# A nanobody against a globin domain: questions on an interface

## The two sequences

The target is a globin domain-containing protein from Chironomini, a group of midges. Globins are best known as heme-carrying, oxygen-binding proteins.

Target sequence: MVKTPPFKELTEEQAKLVQTDWDYIKTQANEILYNFFEKFPGNQKQFKAFIGKDLDDIKDTPEFADHAEKIATLFGQVIENLAKDSTKIKELINDMGLRHKDRGISKFAFLEFREAFMDFLRFNVGGSLDGMQAWTDALDSIYHVIFNNLDGTPVH

The binder is a nanobody, a single antibody domain that reaches its target mainly through three loops, CDR1, CDR2 and CDR3.

Starting binder sequence: EVQLVESGGGLVQPGGSLRLSCAASGFTSDNYYTAWFRQAPGKEREGVSGIPGRGGYTYYADSVKGRFTISSDNAKNTVYLQMNSLRPEDTAVYYCARADRLTTRPDREKLYDYWGKGTLVTVSS

Predicted complex (target, then binder):
């Protein structure tokens, strides 16, 4: 069974660090998704529109962009509410969990996305020790809620 | 009009140093990646080094690690490649390339939409 640390509120300072980095990369949703599929190709097979297709052929398609933007929109809404409205964060992620439940997406797929996302941040933004810790704390809390949804025990 | 202009190539003896410059103009994106590629006679063009526009991890091909250093001066829209301890096998045309996107695969030639004309580096006794 995959575990995460318990949900933890970010400080305002931590939230600012995460939000500043997100503001810089949020327009790169396609590249974030591309990096995920390239690093962990097994995850591309979980999308009907992309099954059996070359990643380089799909990366410029409207379908790819639409999926990437959905990820970025949810991430942006969650990040906007860090250190501000934890109830809203939990609601957004519980709603995402409901929409993904029927697709059979595993905890390991979410962990692979987290790893690819952190690699993308390190490569293109870098960061201070405080910034890296802020992202870790944010993702630990987000993933706590995600994994509780996948286990059938939503966080309220 | 967007433009990349390389400079700083030339003839140098083994063990010597050169500093290449890539001056960018006309670009408006805040999210970009700049890289140096090189092509030796009879060989495929290969990635040498890269740097994201805002800073972050600097990329180096294994063959140049420890000898080459990439840096940027964003006030001048210029990326530099400091090449030390040069070897005859470093002889090539060096190209500056840019993508208006971020990446974790900076060595992939297909990433880059904009290319300079290149500057020749010759390392010879």
């Amino acid at each position: 069974m995959v575990k995460t640390p318990p949900f933890k509120e970010l400080t305002e300072e931590q939230a600012k660090l995460v939000q500043t980095d997100w503001d810089y990369i949020k327009t790169q949703a396609n590249e974030i998704l591309y990096n995920f599929f390239e690093k962990f190709p097994g995850n591309q097979k979980q999308f009907k529109a992309f099954i059996g297709k070359d990643l380089d052929d799909i990366k410029d398609t409207p379908e790819f962009a639409d999926h990437a933007e959905k990820i970025a929109t949810l991430f942006g809404q969650v990040i906007e509410n860090l250190a501000k409205d934890s109830t809203k964060i939990k609601e957004l992620i519980n709603d995402m969990g409901l929409r993904h439940k029927d697709r059979g997406i595993s905890k390991f797929a979410f962990l692979e996305f987290r790893e690819a996302f952190m690699d993308f941040l390190r490569f293109n933004v870098g960061g201070s020790l405080d910034g890296m810790q802020a992202w870790t704390d944010a993702l630990d809390s987000i993933y706590h809620v995600i994994f509780n949804n996948l286990d059938g025990t939503p966080v309220h | 009009e967007v433009q990349l202009v390389e400079s700083g190539g030339g003839l140098v003896q083994p063990g010597g140093s050169l500093r290449l410059s890539c001056a960018a103009s006309g670009f408006t994106s805040d999210n970009y990646y700049t890289a140096w590629f090189r092509q030796a006679p009879g060989k495929e063009r290969e990635g040498v080094s890269g740097i994201p526009g805002r800073g972050g991890y600097t990329y180096y091909a294994d063959s140049v690690k420890g000898r080459f250093t990439i840096s940027s001066d964003n006030a001048k829209n210029t990326v530099y490649l400091q090449m030390n301890s040069l070897r005859p096998e470093d002889t090539a045309v060096y190209y500056c390339a840019r993508a208006d996107r971020l990446t974790t695969r900076p060595d992939r030639e297909k990433l880059y939409d904009y290319w300079g004309k290149g500057t020749l580096v010759t390392v010879s006794s």

Residues are numbered sequentially along each chain, not by an antibody scheme. Structures and outcomes alike are computed; no experiment stands behind them.

## The site

The binder sits on a mostly helical surface of the target. One part is acidic, with E31, E38 and D56, though K39 and K59 lie nearby. Another runs from D119 to G126 and offers the aromatic rings of F120 and F123 beside the polar N124. Y24, Q28 and N35 complete the picture.

In the starting model, binder N31 in CDR1 hydrogen-bonds to the backbone of target Y24 and to T27. In CDR2, P52 lies against N124, while R54 and Y57 meet Y24 and F123. CDR3 does the most: R101, R105 and R108 form salt bridges with the acidic residues, L102 rests on Q28, F120 and N124, and T104 hydrogen-bonds to N35.

Each mutant below is compared with the reference, the best design so far. A mutant predicted to be better becomes the next reference.

## Across the three loops

What's the verdict on a mutant with three changes, N31→I in CDR1, G53→L in CDR2 and T104→P in CDR3?

Result: Unfavourable. N31→I, G53→L and T104→P together give much weaker predicted binding, and the reference stays as it was. I31 still touches target Q28 but loses N31's hydrogen bonds to T27 and the Y24 backbone. L53 makes no steady contact. P104 keeps N35 and F120 in reach but loses the hydrogen bond to N35 and the contact with F123. The likely reason is lost polar contacts, though the three changes can't be separated here.

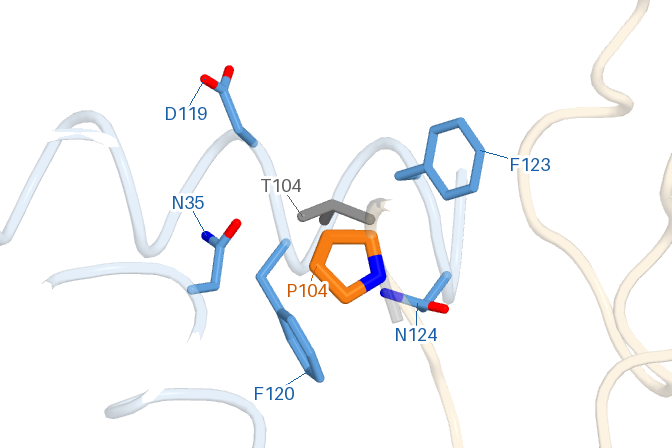
Close-up of T104→P, with the old side chain in gray, the new one in orange and target residues N35, D119, F120, F123 and N124 in blue. Here and below, any dashes link polar atoms that lie close in one sampled model; a bond that most other predictions lack is treated as absent in the text.

Is the mutant P52→N, G55→S (both CDR2) and R105→F (CDR3) neutral as far as binding goes?

Result: No, P52→N, G55→S and R105→F are beneficial together, with a plain predicted gain, and all three enter the reference. S55 now hydrogen-bonds to the backbone of target F123 and rests on N124 and V125, which G55 only grazed. N52 has a lighter touch on N124 than P52 had. F105 gives up the salt bridge with E38 but lies across E38 and K39. Elsewhere, Y33 gains hydrogen bonds to N124 and the F123 backbone, while N31 loses its own contacts. The new polar contacts may outweigh the lost ones, but no single change can claim the credit.

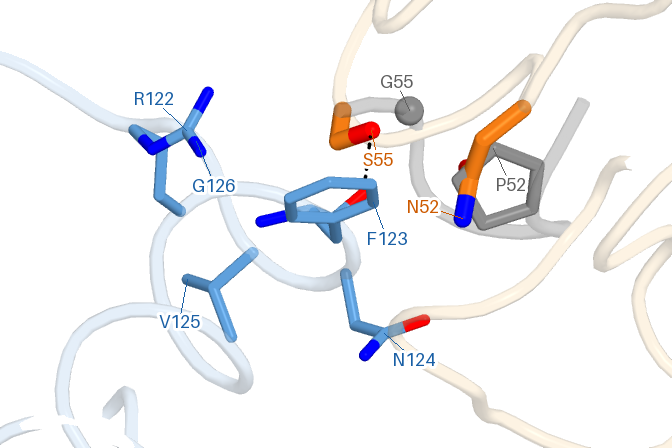
Close-up of G55→S and P52→N beside target residues R122, F123, N124, V125 and G126.

## CDR1 and CDR3 against the helices

Does changing Y33→S in CDR1, with F105→M and P106→L in CDR3, cost us anything in binding to the target?

Result: Yes, Y33→S, F105→M and P106→L are predicted to lose much of the binding, so the reference is unchanged. In the reference, Y33 hydrogen-bonds to target N124 and the F123 backbone, F105 covers E38 and K39, and P106 touches F123. The mutant's modelled placement is too uncertain to show what replaces these contacts. Two aromatic side chains disappear at once, which may matter, but the contacts can't settle it.

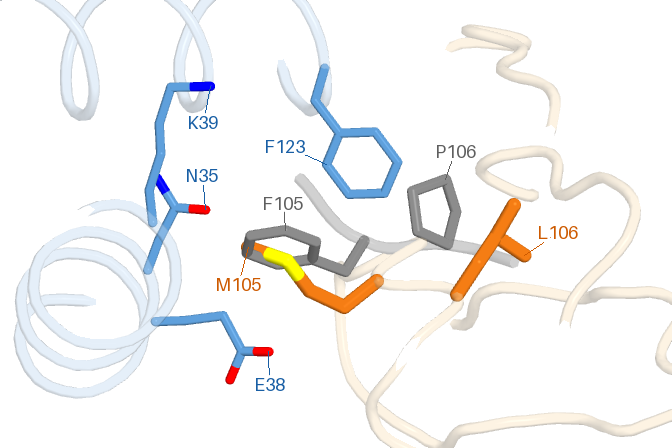
Close-up of F105→M and P106→L near target residues N35, E38, K39 and F123.

Which direction does the affinity for the target move with N52→H in CDR2 and L102→R and T103→E in CDR3?

Result: Downward, and by a lot, in the prediction for N52→H, L102→R and T103→E; none is kept. The reference's L102 lies against target Q28, F120 and N124, and its backbone hydrogen-bonds to Q28. T103 hydrogen-bonds to N35, and its backbone to N124. N52 only grazes F123 and N124. Again the mutant has no trustworthy placement, so its new contacts are unknown. One plausible factor is that R102 puts a charge where an oily side chain met F120, but the changes came together.

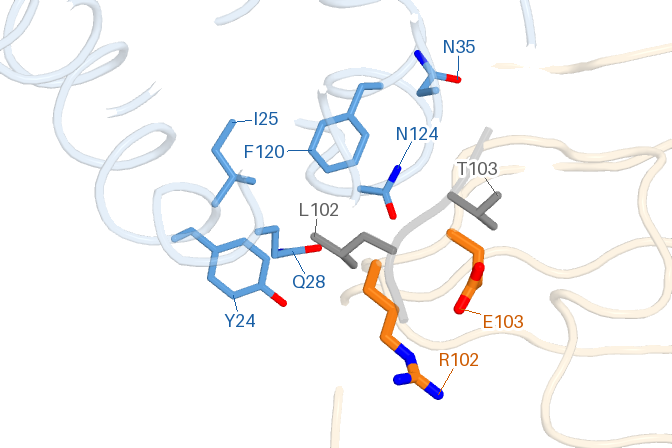
Close-up of L102→R and T103→E near target residues Y24, I25, Q28, N35, F120 and N124.

## The CDR2 edge and neighbouring loops

What's the verdict on S55→K in CDR2, made alone?

Result: Unfavourable. S55→K is predicted to bind much more weakly, and S55 stays in the reference. S55 hydrogen-bonds to the backbone of target F123 and rests on N124 and V125. K55 loses that bond and touches Y24 and V125 instead. N31 regains a hydrogen bond to the Y24 backbone, which doesn't appear to compensate. The inference is that a long, charged side chain suits this spot less well than a small polar one.

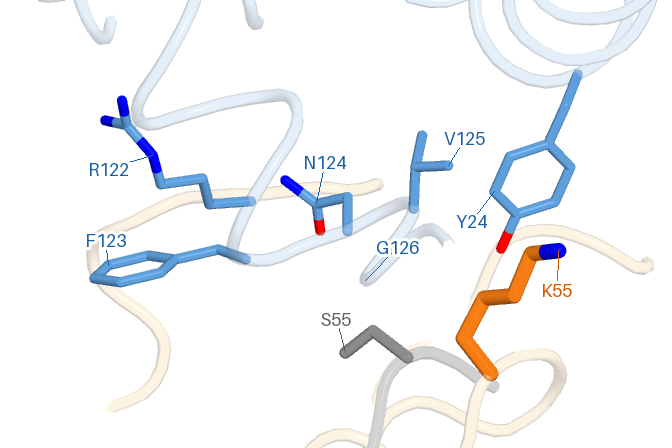
Close-up of S55→K beside target residues Y24, R122, F123, N124, V125 and G126.

Is D100→N, near the start of CDR3, a neutral change as far as binding goes?

Result: No, D100→N is beneficial, with a plain predicted improvement, and N100 joins the reference. Neither D100 nor N100 makes a steady contact with the target. The one listed difference is elsewhere: N31 gains a hydrogen bond to target Y24. The change removes a negative charge, but the contacts don't show why that should help. The gain belongs to this change, since it was made alone; its cause remains open.

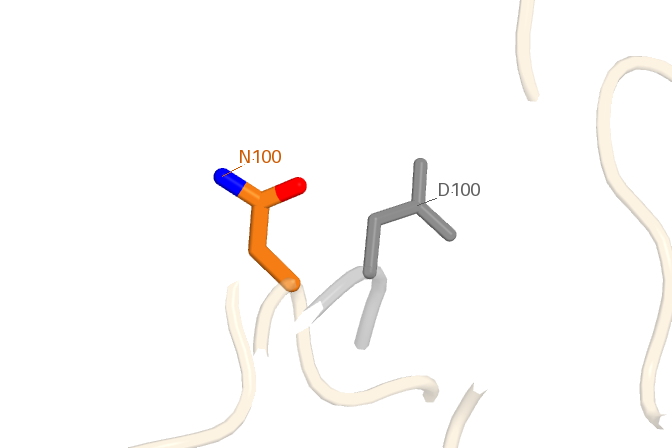
Close-up of D100→N, where no target residue is close enough to be drawn.

Does the mutant Y33→A in CDR1, with N52→S and S55→G in CDR2, cost us anything in binding to the target?

Result: Yes, Y33→A, N52→S and S55→G come with a large predicted loss, and the reference stands. A33 still touches target F123 but can't replace Y33's hydrogen bond to its backbone. S52 does form such a bond and rests on F123. G55, however, only brushes the stretch from R122 to G126, where S55 had a hydrogen bond and firmer contacts. T103 also loses its hydrogen bond to N35, and T104 its contact with F123. Smaller side chains probably leave this edge less well filled, though the share of each change is unknown.

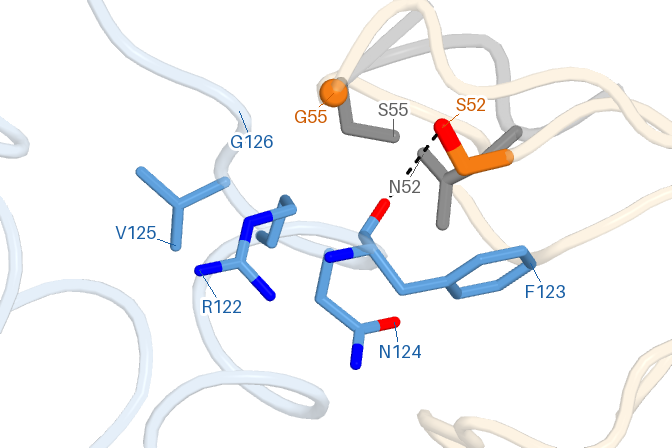
Close-up of S55→G and N52→S beside target residues R122, F123, N124, V125 and G126.

Which direction does the affinity for the target move with S55→I in CDR2?

Result: Downward. S55→I brings a large predicted drop, so S55 is kept. I55 touches more of the target than S55 did, reaching F123, N124, V125 and G126, but it can't make the hydrogen bond to the F123 backbone. N31 loses its bond to Y24 and T103 its bond to N35, while R54 gains one to Y24. The inference is that polarity counts for more here than extra oily contact.

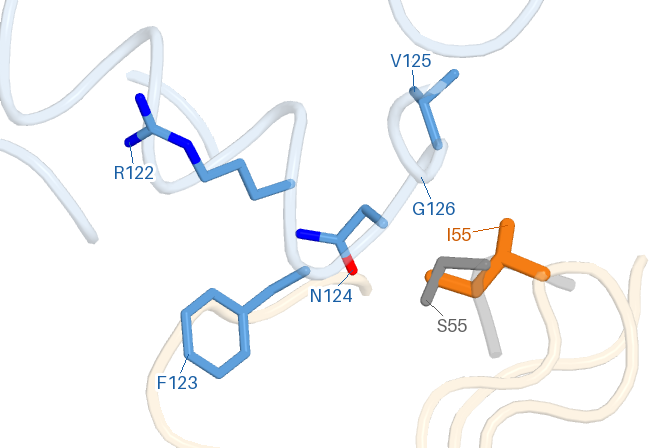
Close-up of S55→I beside target residues R122, F123, N124, V125 and G126.

## The middle of CDR3

What's the verdict on T104→P when it is the only change?

Result: Unfavourable. T104→P alone is predicted to weaken binding greatly, and T104 remains. In the reference, T104 hydrogen-bonds to target N35 through its backbone and also through a second bond, and it rests on D119, F120 and F123. P104 still touches N35 and F123 but makes neither hydrogen bond. T103 loses its bond to N35 too, while F105 gains contact there. Proline's side chain has no hydrogen-bonding group, which probably explains part of the loss.

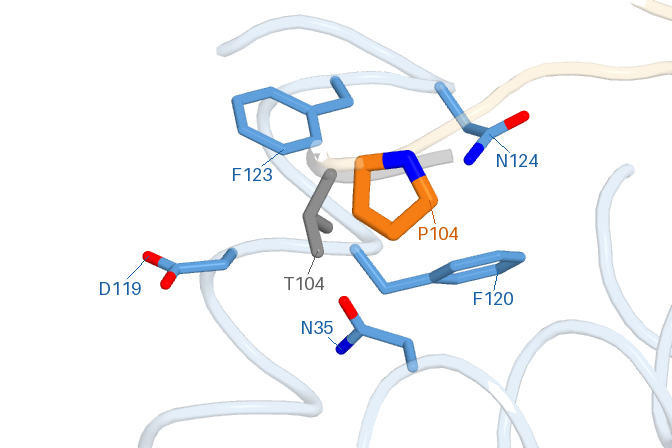
Close-up of T104→P near target residues N35, D119, F120, F123 and N124.

Is F105→L in CDR3 a neutral change as far as binding goes?

Result: No, F105→L is detrimental, with a large predicted loss, and F105 stays. F105 lies across target E38 and K39, whereas L105 reaches only E38. N31 also loses its hydrogen bond to Y24. A smaller side chain without an aromatic ring probably covers this patch less well.

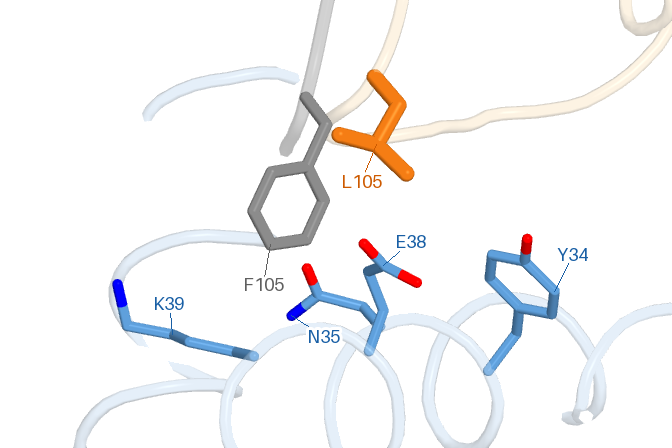
Close-up of F105→L near target residues Y34, N35, E38 and K39.

Does T104→R in CDR3 cost us anything in binding to the target?

Result: Yes, T104→R is predicted to lose much of the binding, and the reference is unchanged. R104 gains a salt bridge with target D119 but gives up both hydrogen bonds to N35 and sits close to K39, which carries the same charge. Other bonds vanish as well: N31 to Y24, R101 to E31 and T103 to N35. L102 picks up contacts with Y24 and I25, plus a backbone hydrogen bond to Q28. A large charged side chain seems a poor substitute for a small polar one here.

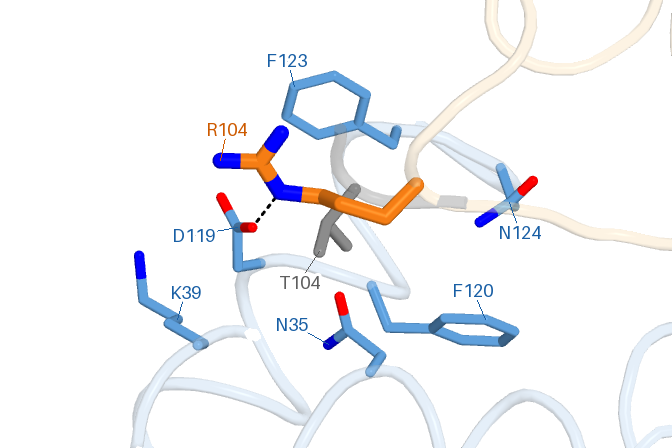
Close-up of T104→R near target residues N35, K39, D119, F120, F123 and N124.

Which direction does the affinity for the target move with T104→E, P106→Y and K110→S, all in CDR3?

Result: Downward, far downward in the prediction for T104→E, P106→Y and K110→S, and none is carried forward. E104 keeps the backbone hydrogen bond to target N35 and gains a salt bridge with K39, but sits near the like-charged D119. Y106 loses P106's contact with F123. S110 hydrogen-bonds to D56, where K110 had salt bridges with both D56 and E38. The whole binder also shifts, breaking bonds made by Y33, R101 and T103. Lost charge pairing is a likely factor, but the three effects can't be divided.

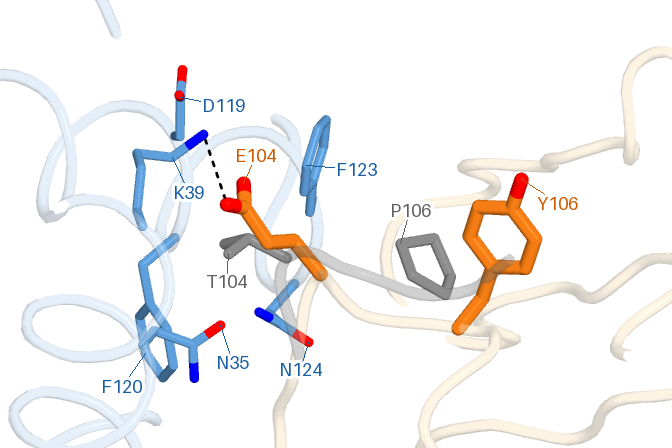
Close-up of T104→E and P106→Y near target residues N35, K39, D119, F120, F123 and N124.

## CDR1 and the loops beside it

What's the verdict on Y33→W in CDR1?

Result: Favourable. Y33→W is predicted to improve binding plainly, and W33 enters the reference. Y33 hydrogen-bonds to the backbone of target F123. W33 trades that for contact with F123 itself and a hydrogen bond to N124. Tryptophan's larger aromatic surface, which still includes a polar group, probably suits this pairing.

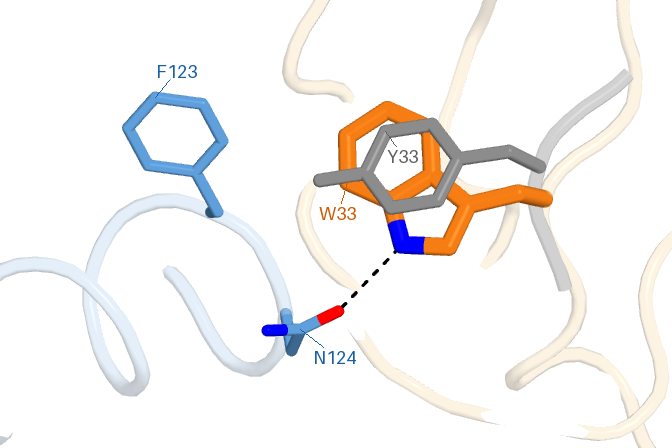
Close-up of Y33→W with target residues F123 and N124.

Is N31→V in CDR1 a neutral change as far as binding goes?

Result: Yes, N31→V is neutral: predicted binding is about the same, and the reference keeps N31. N31 rests on target Y24, while V31 makes no steady contact. Meanwhile N52 gains a hydrogen bond to N124, which may offset the loss.

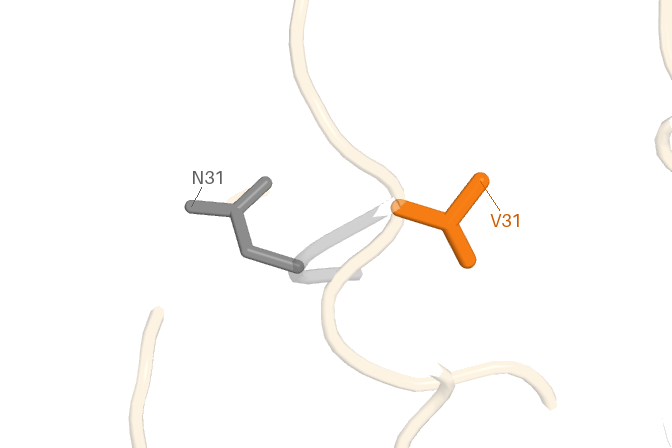
Close-up of N31→V, with the old binder laid onto the new pose and no target residue close enough to be drawn.

Does the mutant N52→W in CDR2, with L102→F and F105→D in CDR3, cost us anything in binding to the target?

Result: Yes, N52→W, L102→F and F105→D bring a large predicted loss, and the reference stays. Its N52 only grazes target F123 and N124, L102 lies against I25, Q28, F120 and N124, and F105 covers E38 and K39. The mutant's placement is again too uncertain to read. D105 would bring a negative charge to a spot beside E38, a possible problem, but the changes aren't isolated.

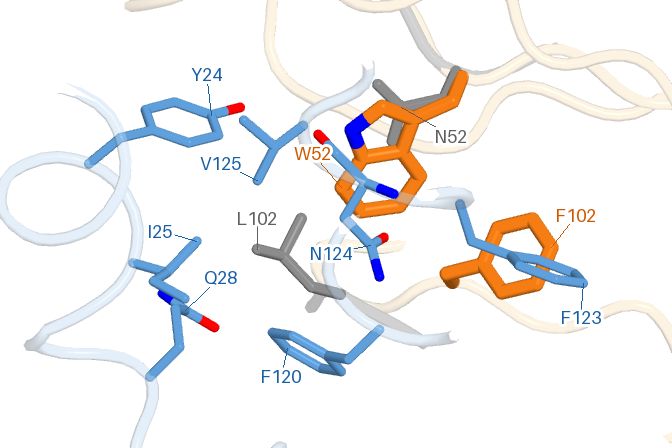
Close-up of L102→F and N52→W, with the variant laid onto the earlier design's pose and target residues Y24, I25, Q28, F120, F123, N124 and V125 drawn.

## The whole complex

The overall best is the reference carrying Y33→W, P52→N, G55→S, D100→N and R105→F. It is predicted to bind far better than the starting design, and its modelled interface is confident.

Final binder sequence: EVQLVESGGGLVQPGGSLRLSCAASGFTSDNYWTAWFRQAPGKEREGVSGINGRSGYTYYADSVKGRFTISSDNAKNTVYLQMNSLRPEDTAVYYCARANRLTTFPDREKLYDYWGKGTLVTVSS

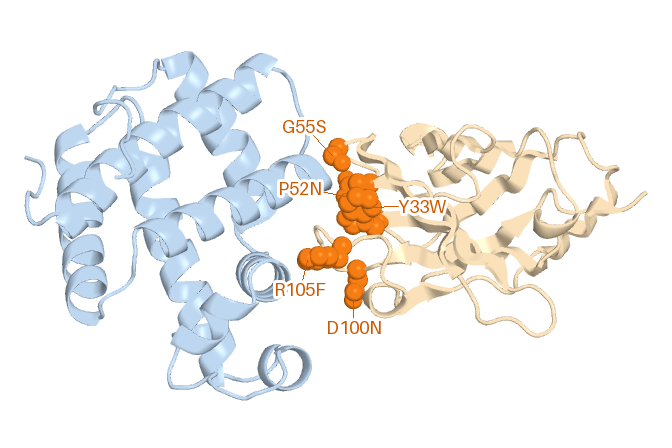
The whole final complex, with the target pale blue, the binder pale orange and the side chains that differ from the start shown as orange spheres.

## What this target wants from a binder

The predictions favor a broad aromatic side chain at 33, where W33 meets target F123 and N124. At 55 they favor a small polar one: serine hydrogen-bonds to the F123 backbone, and both lysine and isoleucine, each tried alone, do much worse. Glycine there also fares badly, but only in company.

At 104, threonine is best kept for its bonds to N35. Proline and arginine each fail alone in the predictions, and glutamate fails within a group. At 105, phenylalanine is favored over leucine across E38 and K39; methionine and aspartate appear only in losing groups.

Other advice is more tentative. L102 and T103 look worth keeping for their contacts with F120, N35 and N124, but their replacements were never tested alone. R101, R108 and K110 place positive charge near E31, E38 and D56, which makes chemical sense, though only K110 was changed, and never by itself. Position 31 tolerates valine. At 100, asparagine is favored over aspartate for reasons the contacts don't reveal.

What to avoid, then, is giving up the hydrogen bonds around N35 and F123 for bulk or charge: a new salt bridge or wider oily contact didn't make up for them in these predictions.